Target, the chaperone NapD from Gammaproteobacteria: MPKNEVHISSLIVHCQPEQLQTVTAQISDIDGAEVYGDSPEGKLIVVLETATHGFITDTIDVINNLPHVLNTVMVYHQIEPEEIYTEHTELEPNTGNQQSQVEGEV

Starting antibody Fv, numbered sequentially along each chain: VH: EVQLVQSGAEVKKPGESLKISCKGSGYDSTGVFIAWVRQMPGKGLEWMGMIIPEESFYRYSPSFQGQVTISADKSITTAYLQWSSLKASDTAMYYCARFRLSYGFAVDYWGQGTLVTVSS VL: DIVMTQTPLSSPVTLGQPASISCRSSQSLLDSRGKRRLSWLQQRPGQPPRLLIYKASNRFSGVPDRFSGSGAGTDFTLKISRVEAEDVGVYYCMQNLGGLFTFGGGTKVEIK

Predicted starting complex, target first:
């Protein structure tokens, strides 16, 4: 049985509104984090995709310690299985169908 | 079961105001976005903007910034789309839809649509 | 803004024959973790859209296995292996990357 899981979380990061672009750039540099959107009130939607729950909490701690970040609230968390179609797929160069060969890859 | 139920069709004149609604049920609203999508007669789909009711977070497509207001009342799980002054070019079908951060942010459920007709 | 281009605009198909719909994005839809942020929607006549495929190749719950999605980077394909009467409608690709989603122009599938 595959044991690979992905933790997907969303955060609302509240920062000083005039620092939105700076904080966005800093969060975008964090592995596993993606800034999904922002608002003029200084709110950022950040999506985390991590292998473990511990990486979620570590990442939240990093974000909370960024300059100009006021707080961070986790608003959603879900565990998903990894994408199953990566094993089936079309081959060279990343495409194919089952008639030509068999290999595992996304 | 997940449902998004929109308010009924509207017939309006240019210059009038309008507020249409989208009431959600059958799901935990945590981590859920509500989007508004316009479909003009015979045309494709256009993303208007979105809201996270739980966090009072909203974002508009540039084409719709300043043209409409998206809002929500989280106590009744309802999102709204509002015009202060309708134009004939606002004649369209308007859908609300939800999406979640899982599943690649796919939009998984849609309201039935609200037809808005603006004519003199 | 990511521009999504669909071809063909119209696809008349004989019942039981396959259909293939192409979608091209103006930039890669691969996110930083290798996920493809592309969805396919179906809109039957007189109905709201519904989700068929998410993350380029995953069928949503209740979608028949005659629907399949493939592709990577900027080029994606939706295939219907054997078109049935209930498959008549307009199909849209949609990018789910970044904070603003955009749709392809749509492909009308109809029985000839």
């Amino acid at each position: 049985m595959p044991k690979n899981e992905v933790h997907i979380s969303s955060l609302i990061v509240h920062c000083q509104p005039e620092q939105l672009q700076t904080v966005t750039a800093q969060i975008s540099d964090i592995d596993g984090a993606e800034v999904y959107g922002d608002s003029p009130e200084g709110k950022l939607i950040v999506v985390l995709e991590t292998a473990t729950h511990g990486f979620i909490t570590d990442t939240i701690d990093v974000i909370n310690n960024l300059p100009h970040v006021l707080n961070t609230v986790m608003v959603y968390h879900q565990i998903e299985p990894e994408e199953i179609y990566t094993e089936h797929t079309e081959l060279e160069p990343n495409t194919g169908n089952q008639q030509s060969q068999v290999e595992g890859e996304v | 079961e997940v449902q998004l139920v929109q308010s009924g069709a509207e017939v309006k004149k240019p210059g009038e105001s309008l507020k249409i609604s989208c009431k959600g049920s059958g799901y935990d609203s945590t981590g859920v976005f509500i989007a508004w999508v316009r479909q003009m007669p015979g045309k494709g789909l256009e993303w208007m903007g979105m809201i996270i009711p739980e966090e009072s977070f909203y974002r508009y497509s540039p084409s719709f910034q300043g043209q409409v207001t998206i809002s929500a009342d989280k106590s009744i799980t309802t999102a709204y789309l509002q015009w202060s002054s309708l134009k004939a070019s606002d004649t369209a079908m308007y859908y609300c839809a939800r999406f979640r951060l899982s599943y690649g942010f796919a939009v998984d459920y849609w309201g039935q649509g609200t037809l808005v007709t603006v004519s003199s | 803004d990511i521009v999504m281009t669909q071809t063909p605009l119209s696809s008349p198909v004989t019942l039981g024959q396959p259909a293939s719909i192409s979608c091209r994005s103006s930039q890669s839809l691969l996110d930083s973790r290798g996920k493809r942020r592309l969805s396919w929607l179906q809109q039957r006549p007189g109905q709201p859209p519904r989700l068929l495929i998410y993350k380029a190749s995953n069928r949503f719950s209740g979608v028949p296995d005659r629907f399949s999605g493939s592709g990577a980077g900027t080029d994606f394909t939706l295939k219907i292996s054997r078109v049935e009467a209930e498959d008549v409608g307009v199909y849209y690709c949609m990018q789910n990357l970044g904070g603003l989603f955009t749709f392809g122009g749509g492909t009308k599938v109809e029985i000839k």

All structures and outcomes here are computed predictions, untested by experiment.

## Design 1: heavy-chain Gly31Met + light-chain Gly98Met

Against the starting design, the first incumbent, heavy-chain Gly31Met + light-chain Gly98Met is predicted to leave binding essentially unchanged. The CDR-H1 glycine grazes target Val75 and Tyr76, and the CDR-L3 glycine grazes target Glu34 and Tyr36. Neither methionine can be placed reliably, so their contacts are unknown. Neither edit is kept.

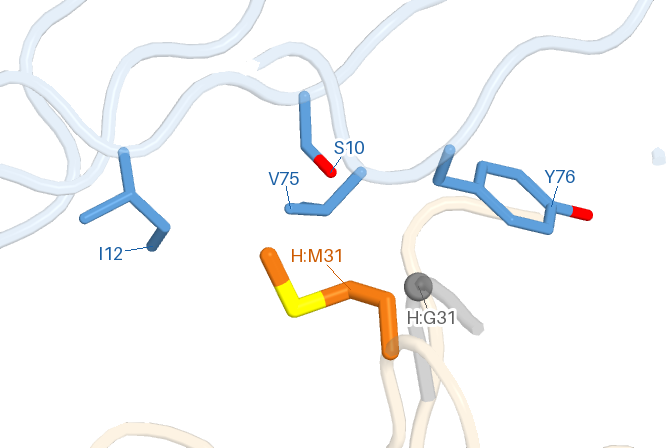
Heavy-chain Gly31Met, with the old residue in gray, the new in orange, and target Ser10, Ile12, Val75 and Tyr76 in blue. In every panel, a dashed line is a polar contact in that particular model; a bond that most other predictions lack is treated as absent in the text.

## Design 2: light-chain Arg59His

Predicted affinity following light-chain Arg59His turns out about the same. Neither residue at this CDR-L2 position engages the target consistently. The pose shifts, and heavy-chain Ser102 loses its hydrogen bond to target Gln78 while heavy-chain Tyr103 stops resting against target Glu80. Both contacts appear dispensable here. The incumbent stays.

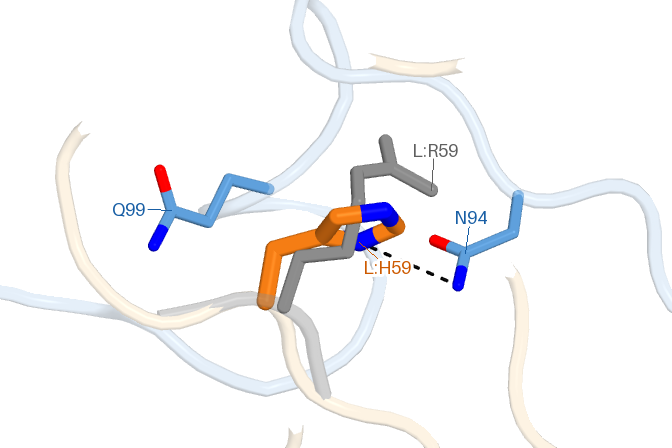
Light-chain Arg59His with target Asn94 and Gln99, the old binder laid onto the new pose.

## Design 3: light-chain Arg33Asn

Status of light-chain Arg33Asn: computed affinity retained from the incumbent. In CDR-L1, the shorter, neutral asparagine lies against target Glu49, as arginine does. In a shifted pose, heavy-chain Leu101 reaches target Ile8 and Ser9, while heavy-chain Tyr103 lets go of target Glu80. These changes may offset each other. The edit is dropped.

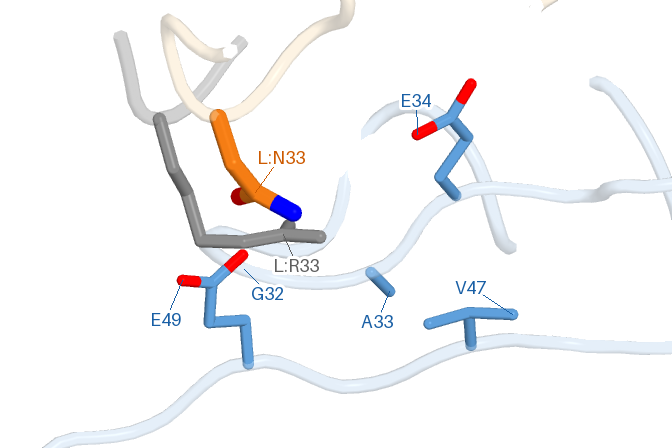
Light-chain Arg33Asn with target Gly32, Ala33, Glu34, Val47 and Glu49.

## Design 4: light-chain Arg37Lys

Carrying light-chain Arg37Lys, the binder forms a modelled interaction that roughly matches the incumbent's. This CDR-L1 position stays positive but trades a salt bridge with target Glu34 for a hydrogen bond to target Tyr36. As the pose moves, light-chain Ser32 hydrogen-bonds to target Glu34 and light-chain Arg33 to the backbone of target Glu49, perhaps compensating for the lost bridge. Arginine stays.

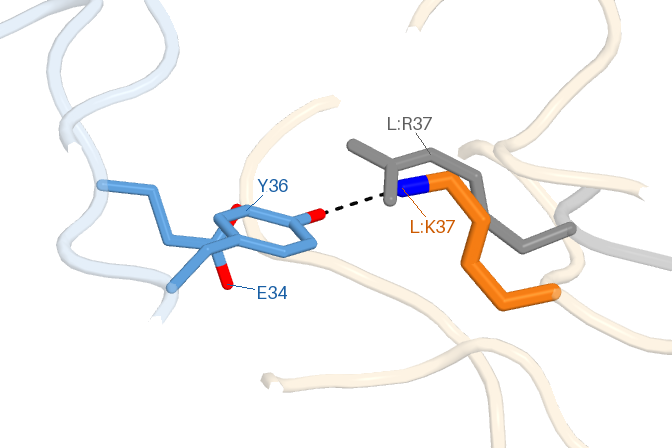
Light-chain Arg37Lys with target Glu34 and Tyr36.

## Design 5: heavy-chain Arg100Met

The predicted binding outlook for heavy-chain Arg100Met is neutral. The CDR-H3 arginine only brushes target Tyr76 and Gln78, and methionine brushes just Tyr76, suggesting that neither contributes much directly. The pose adjusts, breaking the salt bridge from light-chain Lys55 to target Glu80 and adding light-chain contacts with target Glu49 and Glu83. The edit is not kept.

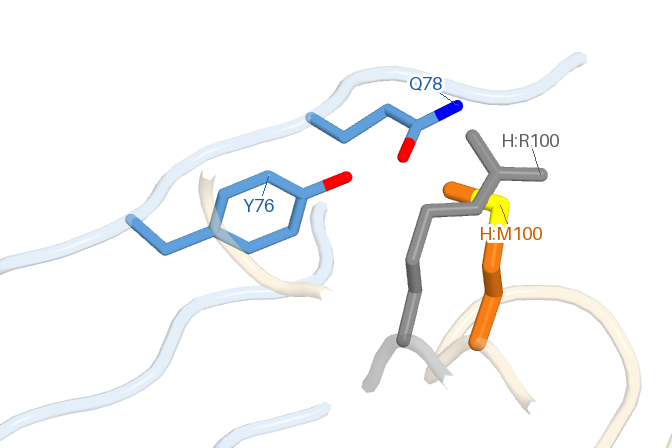
Heavy-chain Arg100Met with target Tyr76 and Gln78.

## Design 6: heavy-chain Phe99Val

After heavy-chain Phe99Val, the binder is expected to hold the target about as tightly as the incumbent does. The CDR-H3 phenylalanine sits against target Tyr36, whereas the smaller valine finds no lasting partner. The shifted pose also costs CDR-H3 its hydrogen bonds to target Gln78 and Glu80. The contacts do not explain why these losses are tolerated. Phenylalanine stays.

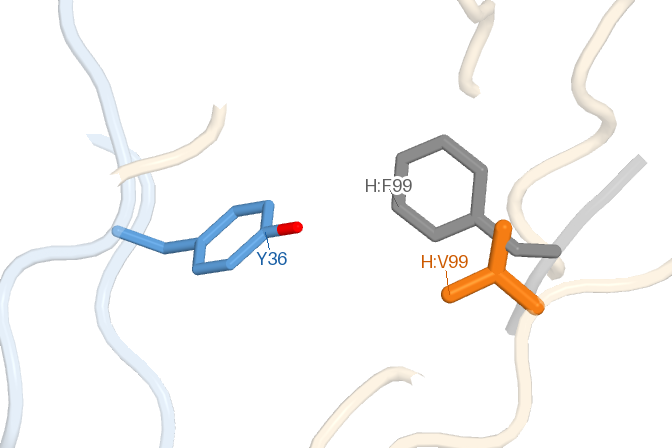
Heavy-chain Phe99Val with target Tyr36.

## Design 7: heavy-chain Phe57Ile + Ser102Gly

Against the incumbent, heavy-chain Phe57Ile + Ser102Gly is predicted to make a far better binder. In CDR-H2, isoleucine keeps phenylalanine's contacts with target Asp38, Lys43 and Ile45 and exchanges Ser39 for Gly37. In CDR-H3, glycine gives up serine's hydrogen bond to target Gln78 and only skims the surface.

The pose changes. Heavy-chain Tyr58 forms a backbone-to-backbone hydrogen bond with target Asp38, and heavy-chain Arg59 bonds to the backbone of target Val35 and leans on Tyr36, although light-chain Lys55 loses its salt bridge to target Glu80. Smaller residues may let CDR-H2 settle along this target strand, but neither edit can be credited alone. Both carry forward in the new incumbent.

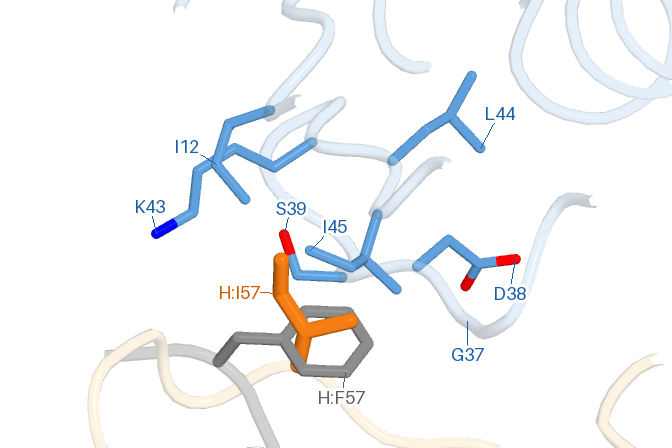
Heavy-chain Phe57Ile with target Ile12, Gly37 to Ser39, and Lys43 to Ile45.

## Design 8: heavy-chain Tyr103Phe

Computed affinity following heavy-chain Tyr103Phe turns out higher. This CDR-H3 residue keeps its backbone hydrogen bond to target Glu80, but its packing moves from Glu80 to Gln78. In the adjusted pose, heavy-chain Tyr58 meets target Pro40 and heavy-chain Leu101 meets target Tyr36, while light-chain Ser32 loses a hydrogen bond to the backbone of target Gly32. With no hydroxyl to keep solvated, the ring may fit more easily against the strand. This design becomes the incumbent.

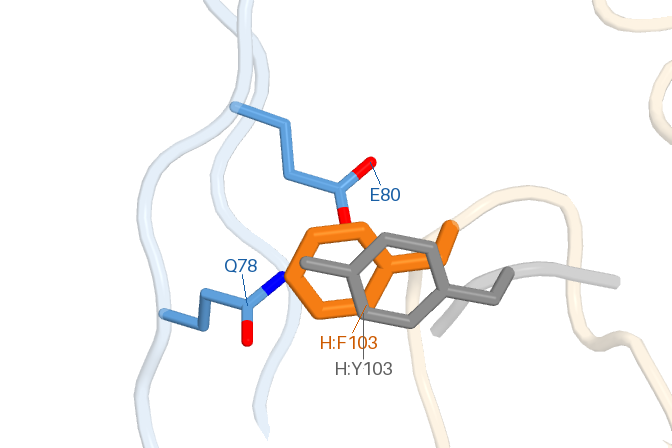
Heavy-chain Tyr103Phe with target Gln78 and Glu80.

## Design 9: heavy-chain Gly102Tyr

Status of heavy-chain Gly102Tyr: predicted affinity greatly diminished versus the incumbent. Glycine makes only glancing contact with target Ile8 and Glu80, whereas tyrosine hydrogen-bonds to target Tyr76 and presses against Gln78. The pose shifts, however, and heavy-chain Phe33, Leu101 and Phe103 part from target Ile45, Tyr36 and Gln78, respectively. The large ring seems to gain its contacts at the expense of the surrounding fit. Glycine stays.

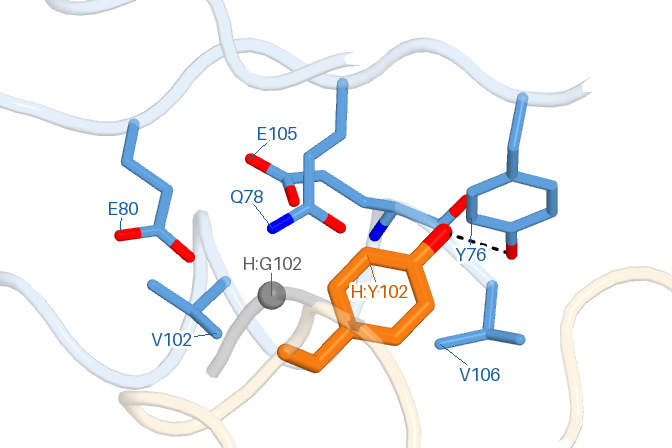
Heavy-chain Gly102Tyr with target residues including Tyr76, Gln78 and Glu80, the old binder laid onto the new pose.

## Design 10: light-chain Arg33Tyr

Carrying light-chain Arg33Tyr, the binder forms a weaker modelled interaction than the incumbent does. Arginine now lies along target Glu49 and Ala51 and forms a salt bridge with Glu82. Tyrosine extends the packing to target Val6 and Thr50 and hydrogen-bonds to the target backbone, but forfeits the bridge. Heavy-chain contacts with target Ile12, Tyr36 and Ile45 also disappear. Since neutral asparagine is tolerated in the earlier background, ring bulk and disturbed packing may matter alongside charge. The edit is dropped.

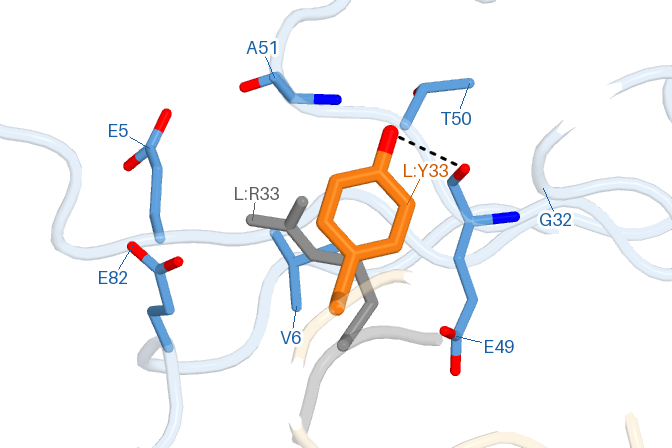
Light-chain Arg33Tyr with target residues including Val6, Glu49, Thr50, Ala51 and Glu82.

## Design 11: heavy-chain Gly102Leu

The predicted binding outlook for heavy-chain Gly102Leu is negative. Leucine replaces glycine's faint contacts with packing against target Gln78 and Glu80. Heavy-chain Leu101 trades target Tyr36 for Ile8, and heavy-chain Phe33 and Ile57 lose target Ile45 and Ile12, respectively. An aliphatic side chain thus repeats much of tyrosine's disturbance, pointing to size as the likely problem. The incumbent stays.

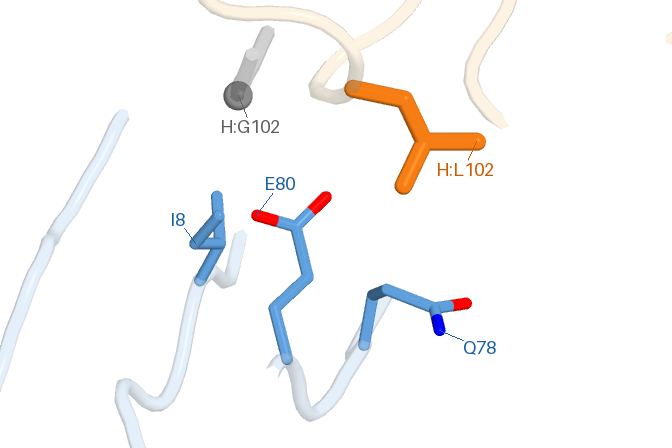
Heavy-chain Gly102Leu with target Ile8, Gln78 and Glu80.

## Design 12: heavy-chain Gly102Phe + light-chain Arg36Lys

After heavy-chain Gly102Phe + light-chain Arg36Lys, the binder is expected to hold the target far more loosely than the incumbent does. Unlike glycine, the new ring rests on target Tyr76 and Gln78, and heavy-chain Phe103 loses its own contact with that glutamine as the pose shifts. In CDR-L1, lysine keeps neither arginine's contact with target Tyr85 nor its salt bridge to Glu90. The result fits the other bulky replacements of heavy-chain Gly102, but the cost cannot be divided between the edits. Neither is kept.

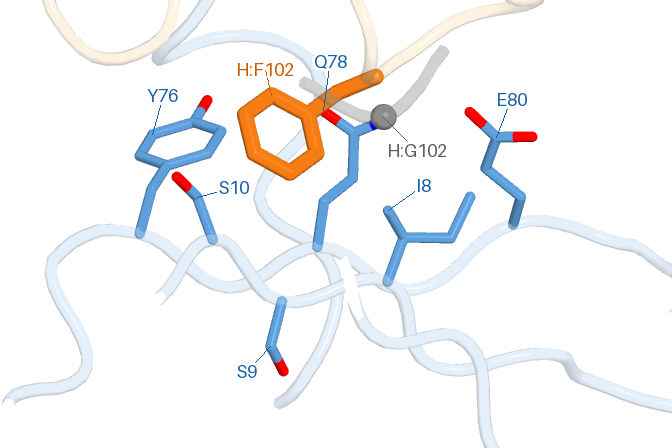
Heavy-chain Gly102Phe with target Ile8 to Ser10, Tyr76, Gln78 and Glu80.

## Design 13: heavy-chain Tyr58Arg + light-chain Lys55Tyr

Against the incumbent, heavy-chain Tyr58Arg + light-chain Lys55Tyr is predicted to leave binding about the same. The CDR-H2 arginine loses tyrosine's contact with target Pro40 but preserves the backbone pairing with Asp38, which requires no side-chain atoms. In CDR-L2, a salt bridge to target Glu83 gives way to a hydrogen bond to Glu80. Heavy-chain Leu101 again leaves target Tyr36, so that loss alone probably does not explain the earlier setbacks. The incumbent stays.

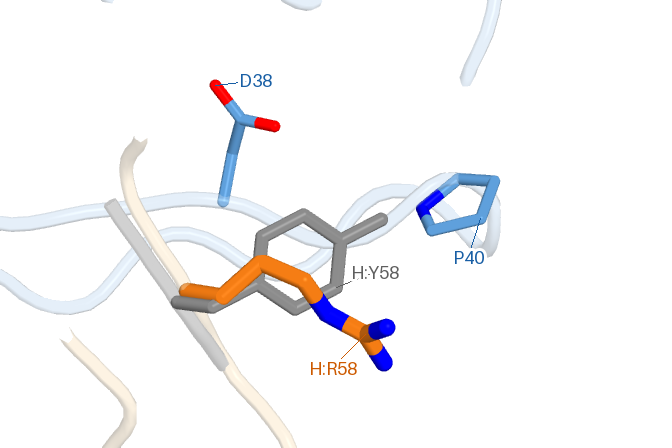
Heavy-chain Tyr58Arg with target Asp38 and Pro40.

## Design 14: heavy-chain Ile52His

Predicted affinity following heavy-chain Ile52His turns out higher. In CDR-H2, histidine sits against target Ile45, as isoleucine does. Elsewhere, the backbone of heavy-chain Gly102 gains a hydrogen bond to target Tyr76, while heavy-chain Thr30 leaves that tyrosine and light-chain Arg37 loses its salt bridge to target Glu34. The new bond may help, though the local contacts do not show why histidine is preferred. This design becomes the incumbent.

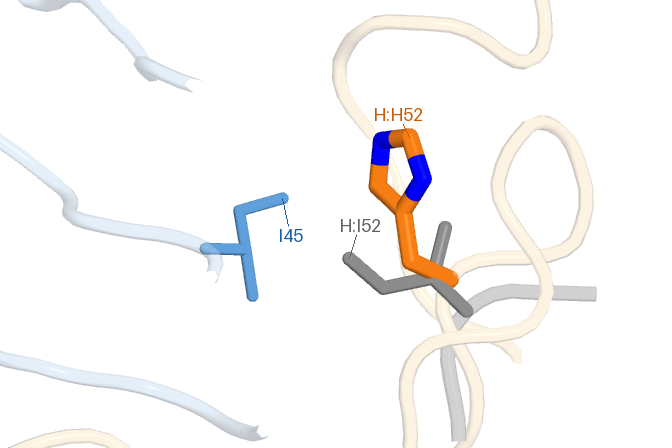
Heavy-chain Ile52His with target Ile45.

## Design 15: heavy-chain Arg98Glu

Status of heavy-chain Arg98Glu: computed affinity diminished versus the incumbent. Neither residue makes sustained target contact from the base of CDR-H3, yet the pose moves. Heavy-chain Glu55 and Gly102 lose their backbone hydrogen bonds to target Lys43 and Tyr76, and heavy-chain Tyr58 leaves target Pro40. New light-chain salt bridges to target Glu34 and Glu87 apparently do not compensate. The charge reversal may alter the loop's support or be unfavorable near an acidic target. Arginine stays.

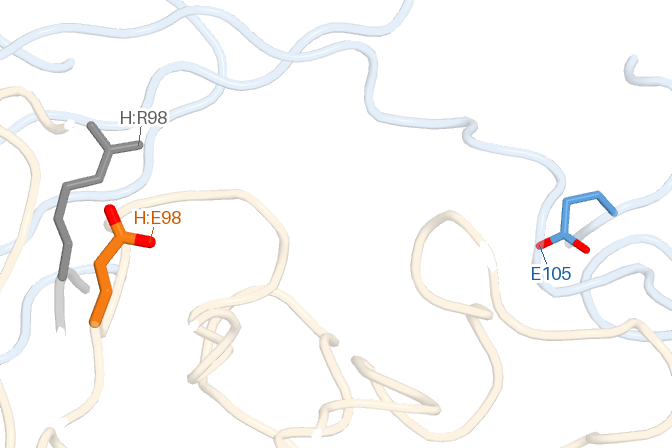
Heavy-chain Arg98Glu with target Glu105.

## Design 16: light-chain Asn58Arg

Carrying light-chain Asn58Arg, the binder forms a modelled interaction on a par with the incumbent's. At this CDR-L2 position, a hydrogen bond to target Glu83 becomes a salt bridge. The cost of removing water from the charges and ordering a long side chain may cancel the added attraction. The edit is not kept.

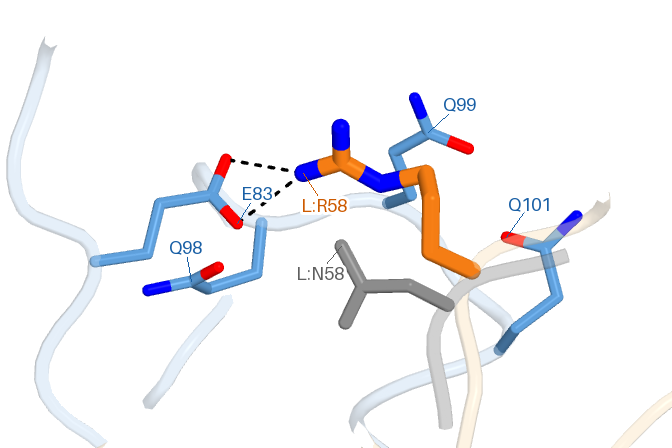
Light-chain Asn58Arg with target Glu83, Gln98, Gln99 and Gln101.

## The final incumbent

Design 14 is the best overall, carrying heavy-chain Ile52His + Phe57Ile + Ser102Gly + Tyr103Phe with the light chain unchanged. It is predicted to bind far better than the start, and its interface is modelled with confidence.

Final sequence: VH: EVQLVQSGAEVKKPGESLKISCKGSGYDSTGVFIAWVRQMPGKGLEWMGMIHPEESIYRYSPSFQGQVTISADKSITTAYLQWSSLKASDTAMYYCARFRLGFGFAVDYWGQGTLVTVSS VL: DIVMTQTPLSSPVTLGQPASISCRSSQSLLDSRGKRRLSWLQQRPGQPPRLLIYKASNRFSGVPDRFSGSGAGTDFTLKISRVEAEDVGVYYCMQNLGGLFTFGGGTKVEIK

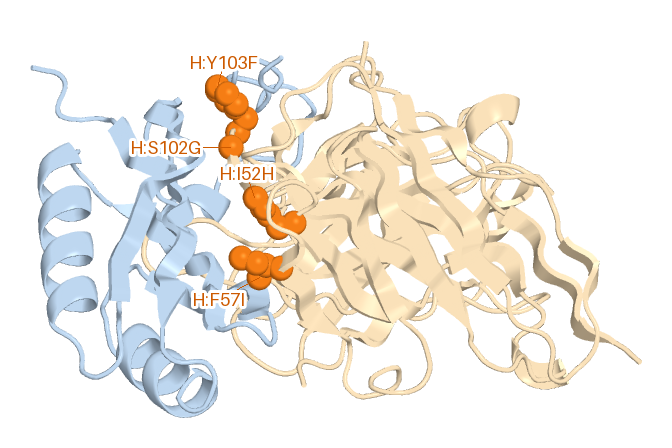
The final complex, with the target in pale blue, the binder in pale orange and the side chains that differ from the start as orange spheres.

## What NapD wants from a binder

The predictions favor close, largely hydrophobic packing across the target's strands. Heavy-chain Phe33, Met50, Phe99 and Leu101 gather around target Tyr36, though valine can replace Phe99 in the starting background. Heavy-chain His52 and Ile57 cover target Ile45, and heavy-chain Phe105 covers target Ile8 and Val47. Heavy-chain Tyr58 and Arg59 hydrogen-bond to the target backbone at Asp38 and Val35.

Beside target Tyr76, Gln78 and Glu80, the favored arrangement is glycine at heavy-chain position 102, followed by phenylalanine rather than tyrosine, with both hydrogen-bonding through their backbones. The light chain supplies positive charge to the acidic surface, with Arg33, Lys35, Arg36, Arg37 and Lys55 engaging target Glu49, Glu82, Glu83 and Glu90, although a further salt bridge to Glu83 brings no predicted gain.

The predictions disfavor bulk at heavy-chain position 102, tyrosine at light-chain position 33 and glutamate at heavy-chain position 98. They favor side chains that preserve the surrounding heavy-chain fit over those that add local contacts while disturbing it.